# Nanobody variants against Cas2

The target was the CRISPR-associated endoribonuclease Cas2 from Negativicutes.

Target sequence: MEFVAADERRYIVLVIYDIVDNKRRNRMVTCVERYGIRVQKSAFEAFLSKKKYERLVEETSRLIDLETDSLRIYLLADHTSVRSWGVGDRHIEDVIIF

Starting nanobody, numbered sequentially along the chain: EVQLVESGGGVVQPGRSLRLSCAASGFTNDFGSMHWVRQAPGKGLEWIGNILLKHVKNYNPSLKSLVTISRDDSTNTLYLQMNSLRAEDTAIYYCARSDEIIVTRDVSYFEYWGKGTLVTVSS

Backbone model:
């Protein structure tokens, strides 16, 4: 019997997109903000279970137009450090980080 | 070590169907993306489509009605079903992988490639 609770494990997720259409981009933002926080205009971070990660991949991949857009989703290491500067830096303690 | 081995190529008559296979091994996780790409004689690489998380599929809009991508998780095999084949579908067909989720037509982002399998559509 497997005693490691893989479904309880959480993953640091980085979503990066390049979407040219304003309406399509807004739909992407609305989608990704259900899972975590937007850290740049086209970049989002989250801390997700495997099930939520898979749902995020399904939902975001369907929002892009392959003629003009692109999407990349990374799983980051559990102990990834984040530094930010400028507007984002003044709110770093308010950001939900693992 | 990541290994991708395509098979199922050969000579086929126009109008027929063909299914290609890609046997995949050596991955450290199941979270990446798998792609089919082809190269016709004298042409550049053309992205056909991908599969994410074993089931989420995206296709080149120009080929969407002609192809279907599927995966058998028990054998870790990726398939490309091609229908109503034409002479212009003659190409070397490659299986490719990225360890991250990538949805793009730009094949320069793909990290691992098979050696390809030749499909010739000829009377």
């Amino acid at each position: 019997m497997e005693f490691v609770a893989a479904d309880e494990r959480r993953y640091i997720v980085l979503v990066i997109y390049d979407i040219v259409d304003n309406k399509r981009r807004n739909r992407m933002v609305t989608c990704v903000e259900r899972y975590g926080i937007r850290v740049q205009k086209s970049a989002f971070e989250a801390f997700l279970s495997k099930k939520k990660y898979e749902r995020l991949v399904e939902e975001t991949s369907r929002l892009i137009d392959l003629e003009t857009d692109s999407l990349r989703i990374y799983l980051l290491a559990d102990h990834t450090s984040v530094r930010s500067w400028g507007v984002g830096d003044r709110h770093i303690e308010d950001v939900i980080i693992f | 070590e990541v290994q991708l081995v395509e098979s199922g190529g050969g000579v086929v008559q126009p109008g027929r169907s063909l299914r290609l296979s890609c046997a995949a091994s050596g991955f450290t996780n199941d979270f990446g993306s798998m792609h089919w790409v082809r190269q016709a004689p004298g042409k550049g690489l053309e992205w056909i489509g991908n599969i994410l998380l074993k089931h989420v599929k995206n296709y080149n809009p120009s080929l969407k009605s002609l192809v279907t991508i599927s995966r058998d998780d028990s054998t870790n095999t990726l398939y490309l079903q091609m229908n109503s084949l034409r002479a212009e579908d003659t190409a070397i067909y490659y299986c490719a992988r990225s360890d991250e989720i990538i949805v793009t037509r730009d094949v320069s982002y793909f990290e691992y490639w098979g050696k390809g399998t030749l499909v010739t559509v000829s009377s």

Every structure, gain, loss and tie described here was computed rather than measured.

## L52M, I102S and R105Y

The binder with L52M, I102S and R105Y was a far weaker predicted hit than the starting template. Binder L52 had touched target V57, I102 had grazed the target, and R105 had met target L66 and formed a salt bridge with E67. The variant could not be placed reliably, leaving the cause unclear.

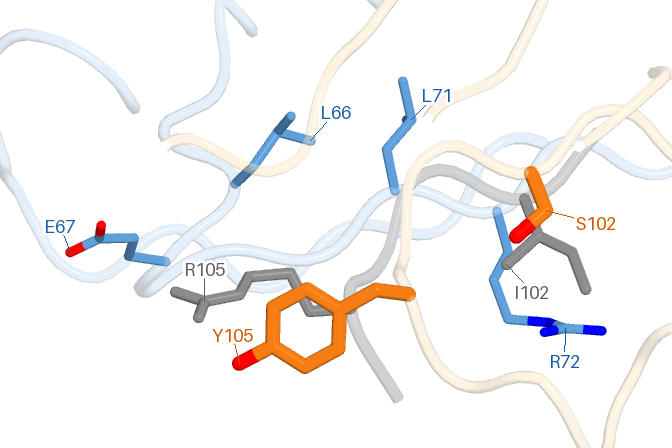
R105Y and I102S near target L66, E67, L71 and R72, with old side chains gray, new ones orange and target residues blue. Throughout, dashed lines are the polar contacts of just the one model drawn; the discussion ignores those that don't recur across predictions.

## I101V, I102V and R105M

The likely effect of I101V, I102V and R105M, all in CDR3, was stronger predicted binding. Binder V101 still met target V57 and I73 and kept the backbone hydrogen bond to I73, while V102 settled against target R72. M105 gave up the salt bridge but stayed on target L66, plausibly a good match for its nonpolar chain. Binder F31 also gained a backbone hydrogen bond to target Y53. This variant became the template.

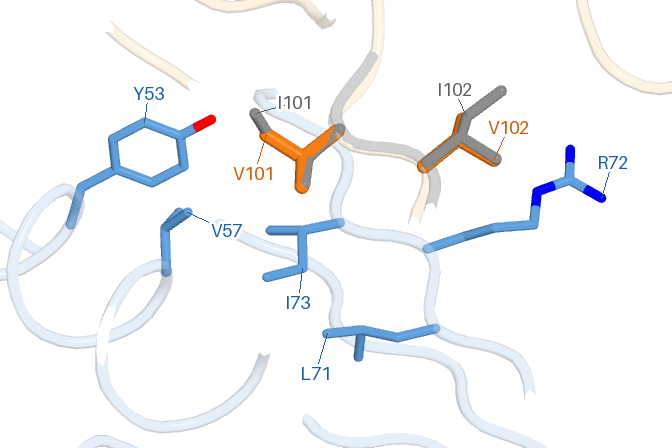
I101V and I102V beside target V57, R72 and I73.

## H55G, V101I and M105R

With H55G, V101I and M105R, modelled binding dropped sharply. Glycine removed the CDR2 side chain that had hydrogen-bonded to target E58, and the other substitutions restored starting residues. No dependable structure emerged to show which mattered.

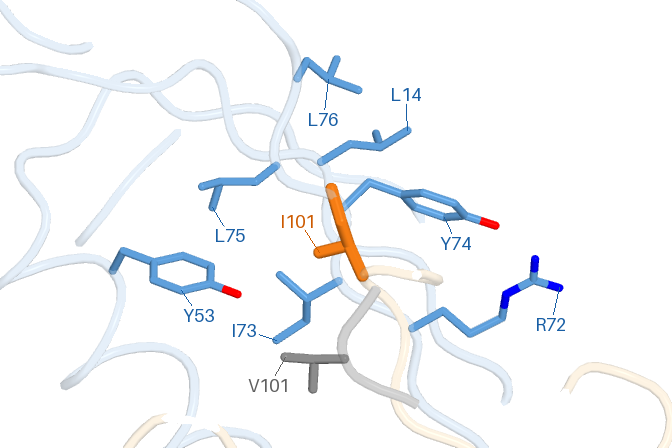
V101I, laid onto the template's pose, near target Y53, I73 and L75.

## Y59I, V101L and T104I

Y59I, V101L and T104I marked a large predicted regression. Binder Y59 and T104 had only brushed the target, so leucine may have fitted poorly against target V57 and I73, although the variant's placement was too uncertain to confirm this.

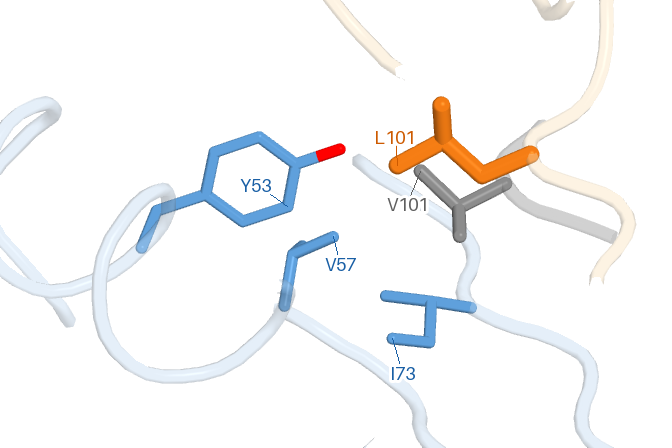
V101L with target Y53, V57 and I73.

## V101I, M105R and Y109W

The binder with V101I, M105R and Y109W was a much weaker predicted hit. I101 kept valine's contacts, R105 regained the salt bridge to target E67, and W109 lay against target R72 as tyrosine had. Binder P61 lost contact with target E67, which hardly explained so large a decline.

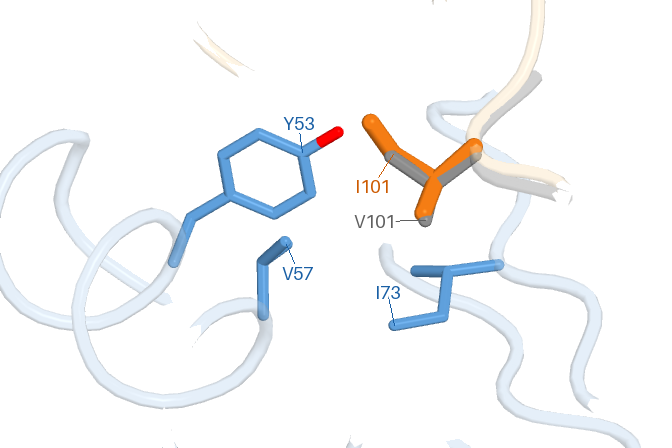
V101I beside target Y53, V57 and I73.

## L53D

L53D was predicted to weaken binding. In CDR2, leucine had rested on E54 and V57 of the target helix, whereas aspartate only skimmed target Y53. Binder H55 also lost its hydrogen bond to target E58. A short, negative side chain probably both uncovered nonpolar surface and repelled the acidic helix.

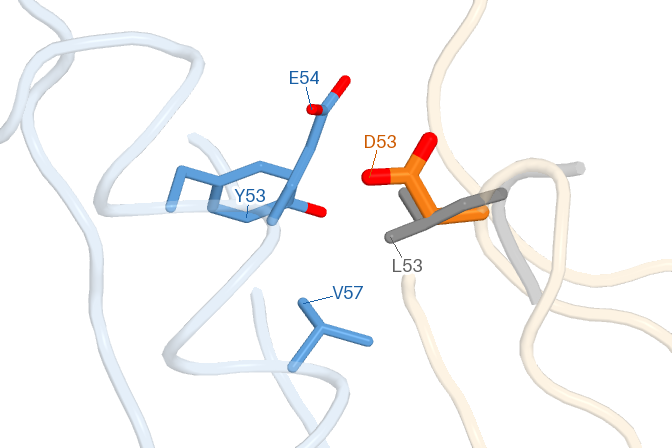
L53D facing target Y53, E54 and V57.

## F31L, N58S and V101L

When F31L, N58S and V101L were tried, computed binding fell steeply, with no trustworthy bound arrangement. In CDR1, F31 had contacted target Y11, K50, Y53 and L75, whereas binder N58 had made little contact. Losing the aromatic ring could have been costly, but V101L was again a suspect.

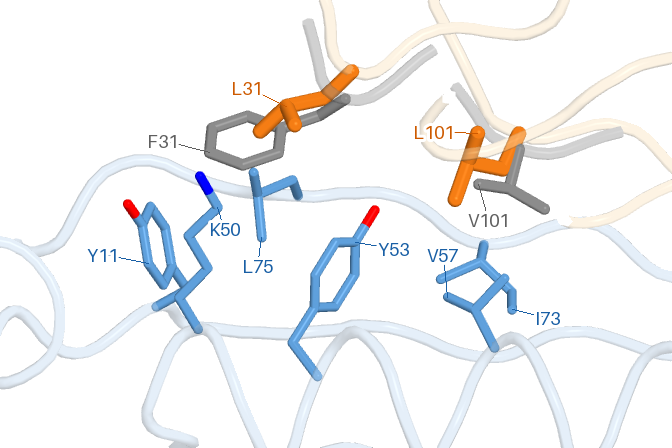
V101L and F31L among target Y11, K50, Y53, V57, I73 and L75.

## V56I and F110L

V56I and F110L brought a predicted improvement and were carried forward. Binder V56 had touched target E58, and the longer isoleucine also reached V57. Binder T104 gained contact with target S70, while H55 lost its hydrogen bond to target E58. Neither residue at binder position 110 touched the target consistently, so better helix coverage was a plausible explanation, though V56I was not tested alone.

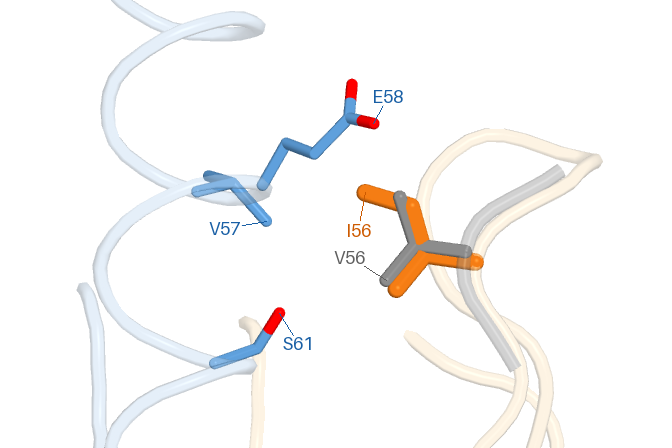
V56I against target V57, E58 and S61.

## V101I, M105R and Y109D

The binder with V101I, M105R and Y109D was a weaker predicted hit than the new template. R105 and D109 formed salt bridges with target E67 and R72, respectively, I101 retained valine's partners, and binder V102 gained contact with R72. The cost of stripping water from the charges may have offset their pairing, or isoleucine may have fitted less well.

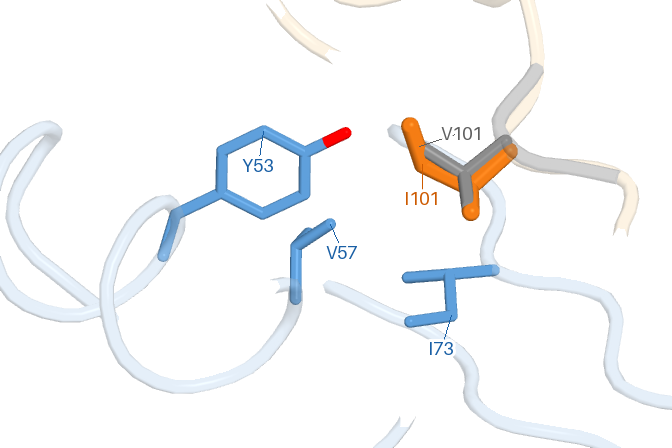
V101I near target Y53, V57 and I73.

## V101I and M105P

The likely effect of V101I and M105P was much weaker modelled binding. Contacts at binder position 101 persisted, and V103 gained one with target S61, but P105 scarcely reached target L66 and binder P61 lost it too. Proline may have left that leucine exposed while constraining CDR3.

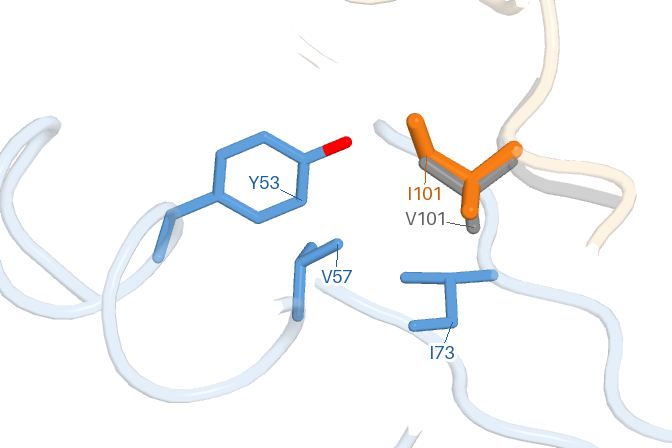
V101I alongside target Y53, V57 and I73.

## Y109Q

With Y109Q, modelled binding held roughly steady, and the template kept tyrosine. Glutamine replaced the ring's packing against target R72 with backbone and side-chain hydrogen bonds, and binder E100 gained a salt bridge to the same arginine. Binder P61 and T104 lost contact with target L66 and S70, respectively, perhaps cancelling those gains.

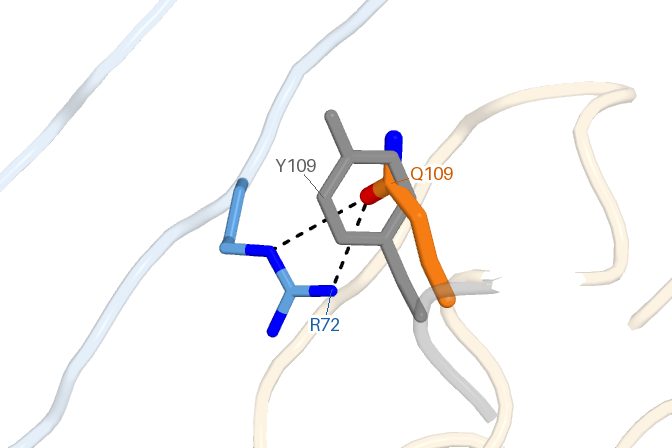
Y109Q next to target R72.

## M105W

M105W was a large computed regression from the template. Methionine had lain against target L66, but tryptophan only grazed L66, E67 and D69. The bulky, rigid ring apparently could not settle against this target loop as a flexible chain could.

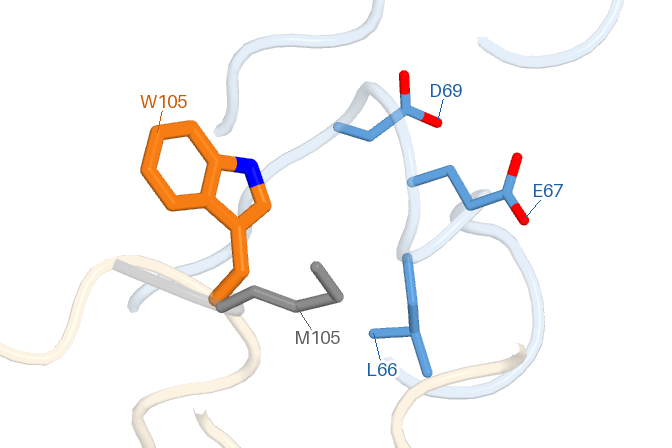
M105W by target L66, E67 and D69.

## N58H

The binder with N58H was a stronger predicted hit and became the template. Asparagine had hardly reached target S61 and L66, whereas histidine pressed against S61 and hydrogen-bonded to its backbone. The larger polar ring probably closed a gap between CDR2 and the helix, outweighing the lost contact between binder P61 and target L66.

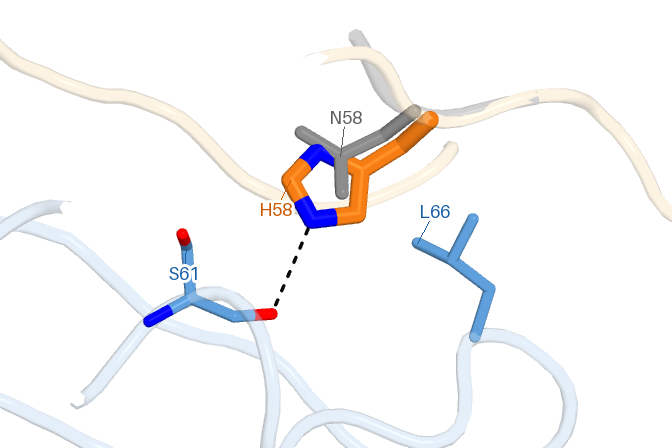
N58H near target S61 and L66.

## H55G, H58N and V101I

Together, H55G, H58N and V101I were predicted to weaken binding. Binder H55 had little contact left to lose and I101 kept valine's partners, but N58 gave up the hydrogen bond to target S61. Binder L52 also left target V57, although binder L53 and K54 picked up target Y53 and E54. Undoing N58H probably accounted for some of the loss.

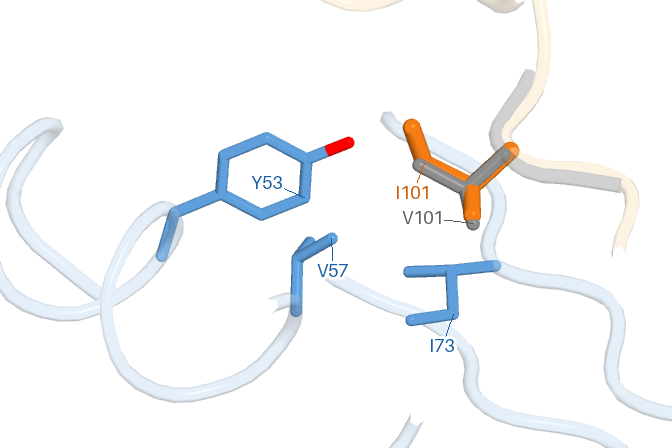
V101I with target Y53, V57 and I73.

## E100R

When E100R was tried, computed binding stayed about level, and the template was unchanged. Both side chains leaned on target Y74, suggesting that this contact depended more on their hydrocarbon portions than on charge.

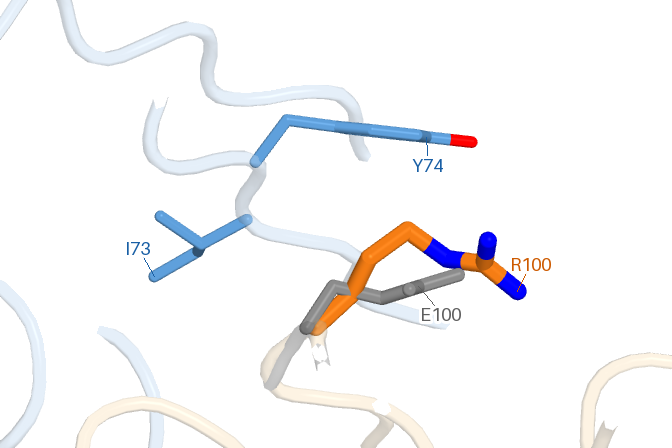
E100R beside target I73 and Y74.

## F31M, H58D and Y109L

F31M, H58D and Y109L gave a large predicted regression, with no reliable complex. The binder lost three rings at once: F31 from around target Y11 and Y53, H58 from target S61, and Y109 from target R72. Their separate costs could not be resolved.

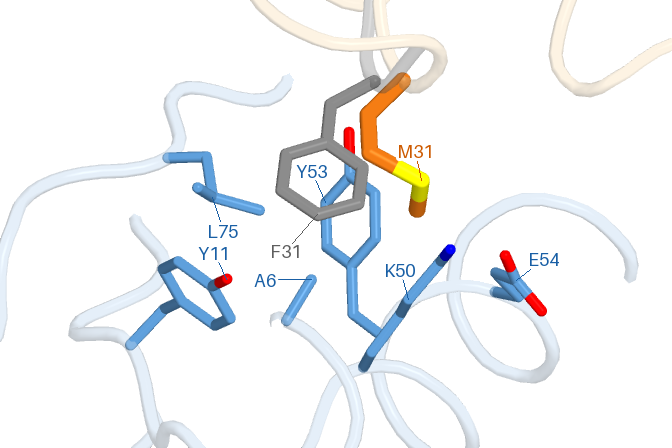
F31M, laid onto the template's pose, among target Y11, K50, Y53 and L75.

## N29W, K57T and E100M

The binder with N29W, K57T and E100M was a stronger predicted hit and was kept. M100 retained target Y74 and added R72, perhaps because methionine could lie along both side chains. Binder positions 29 and 57 made no lasting target contact before or after, but could have acted indirectly. Binder D30 gained packing and a salt bridge with target K50, while F31 lost its backbone hydrogen bond to target Y53. No single substitution could take the credit.

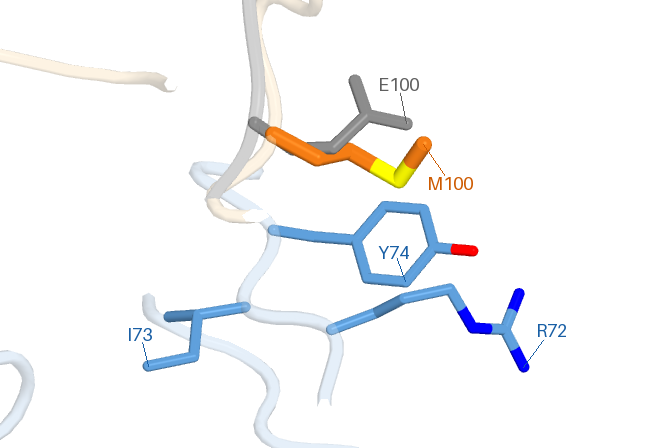
E100M against target R72, I73 and Y74.

## The final design and what the predictions favored

The best design combined N29W, V56I, K57T, N58H, E100M, I101V, I102V, R105M and F110L. It had a confidently modelled interface and was predicted to bind far better than the start.

Final sequence: EVQLVESGGGVVQPGRSLRLSCAASGFTWDFGSMHWVRQAPGKGLEWIGNILLKHITHYNPSLKSLVTISRDDSTNTLYLQMNSLRAEDTAIYYCARSDMVVVTMDVSYLEYWGKGTLVTVSS

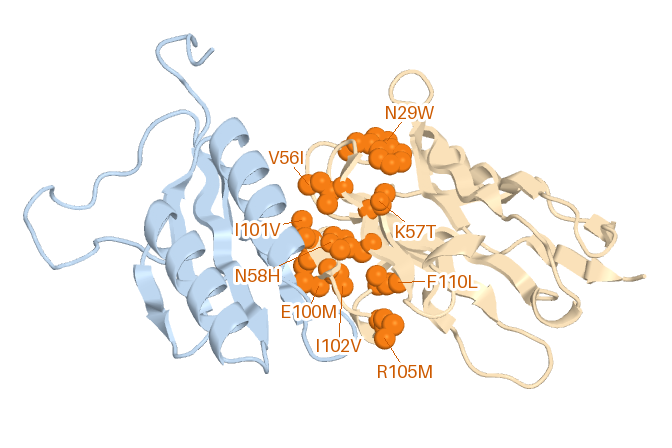
The final complex, with the target pale blue, the binder pale orange and side chains that differ from the start as orange spheres.

The predictions favored a CDR3 paired with the target strand, with binder V101 and V103 making backbone hydrogen bonds to target I73 and L71. Every variant that replaced V101 with isoleucine or leucine fared worse, though always alongside other substitutions. At binder position 105, flexible, nonpolar methionine suited target L66. Tryptophan there was strongly disfavored, and variants containing proline, tyrosine or a restored arginine also lost ground.

Against the target helix, the predictions favored nonpolar binder L53 and I56, plus H58 to hydrogen-bond to the backbone of target S61. Aspartate at binder position 53 was one to avoid. Aromatic F31 in CDR1 appeared worth keeping, although it was never changed alone. Binder positions 100 and 109, near target Y74 and R72, were more permissive: the best design held methionine and tyrosine, but arginine at 100 and glutamine at 109 were each tolerated. Extra salt bridges were no dependable route to stronger predicted binding.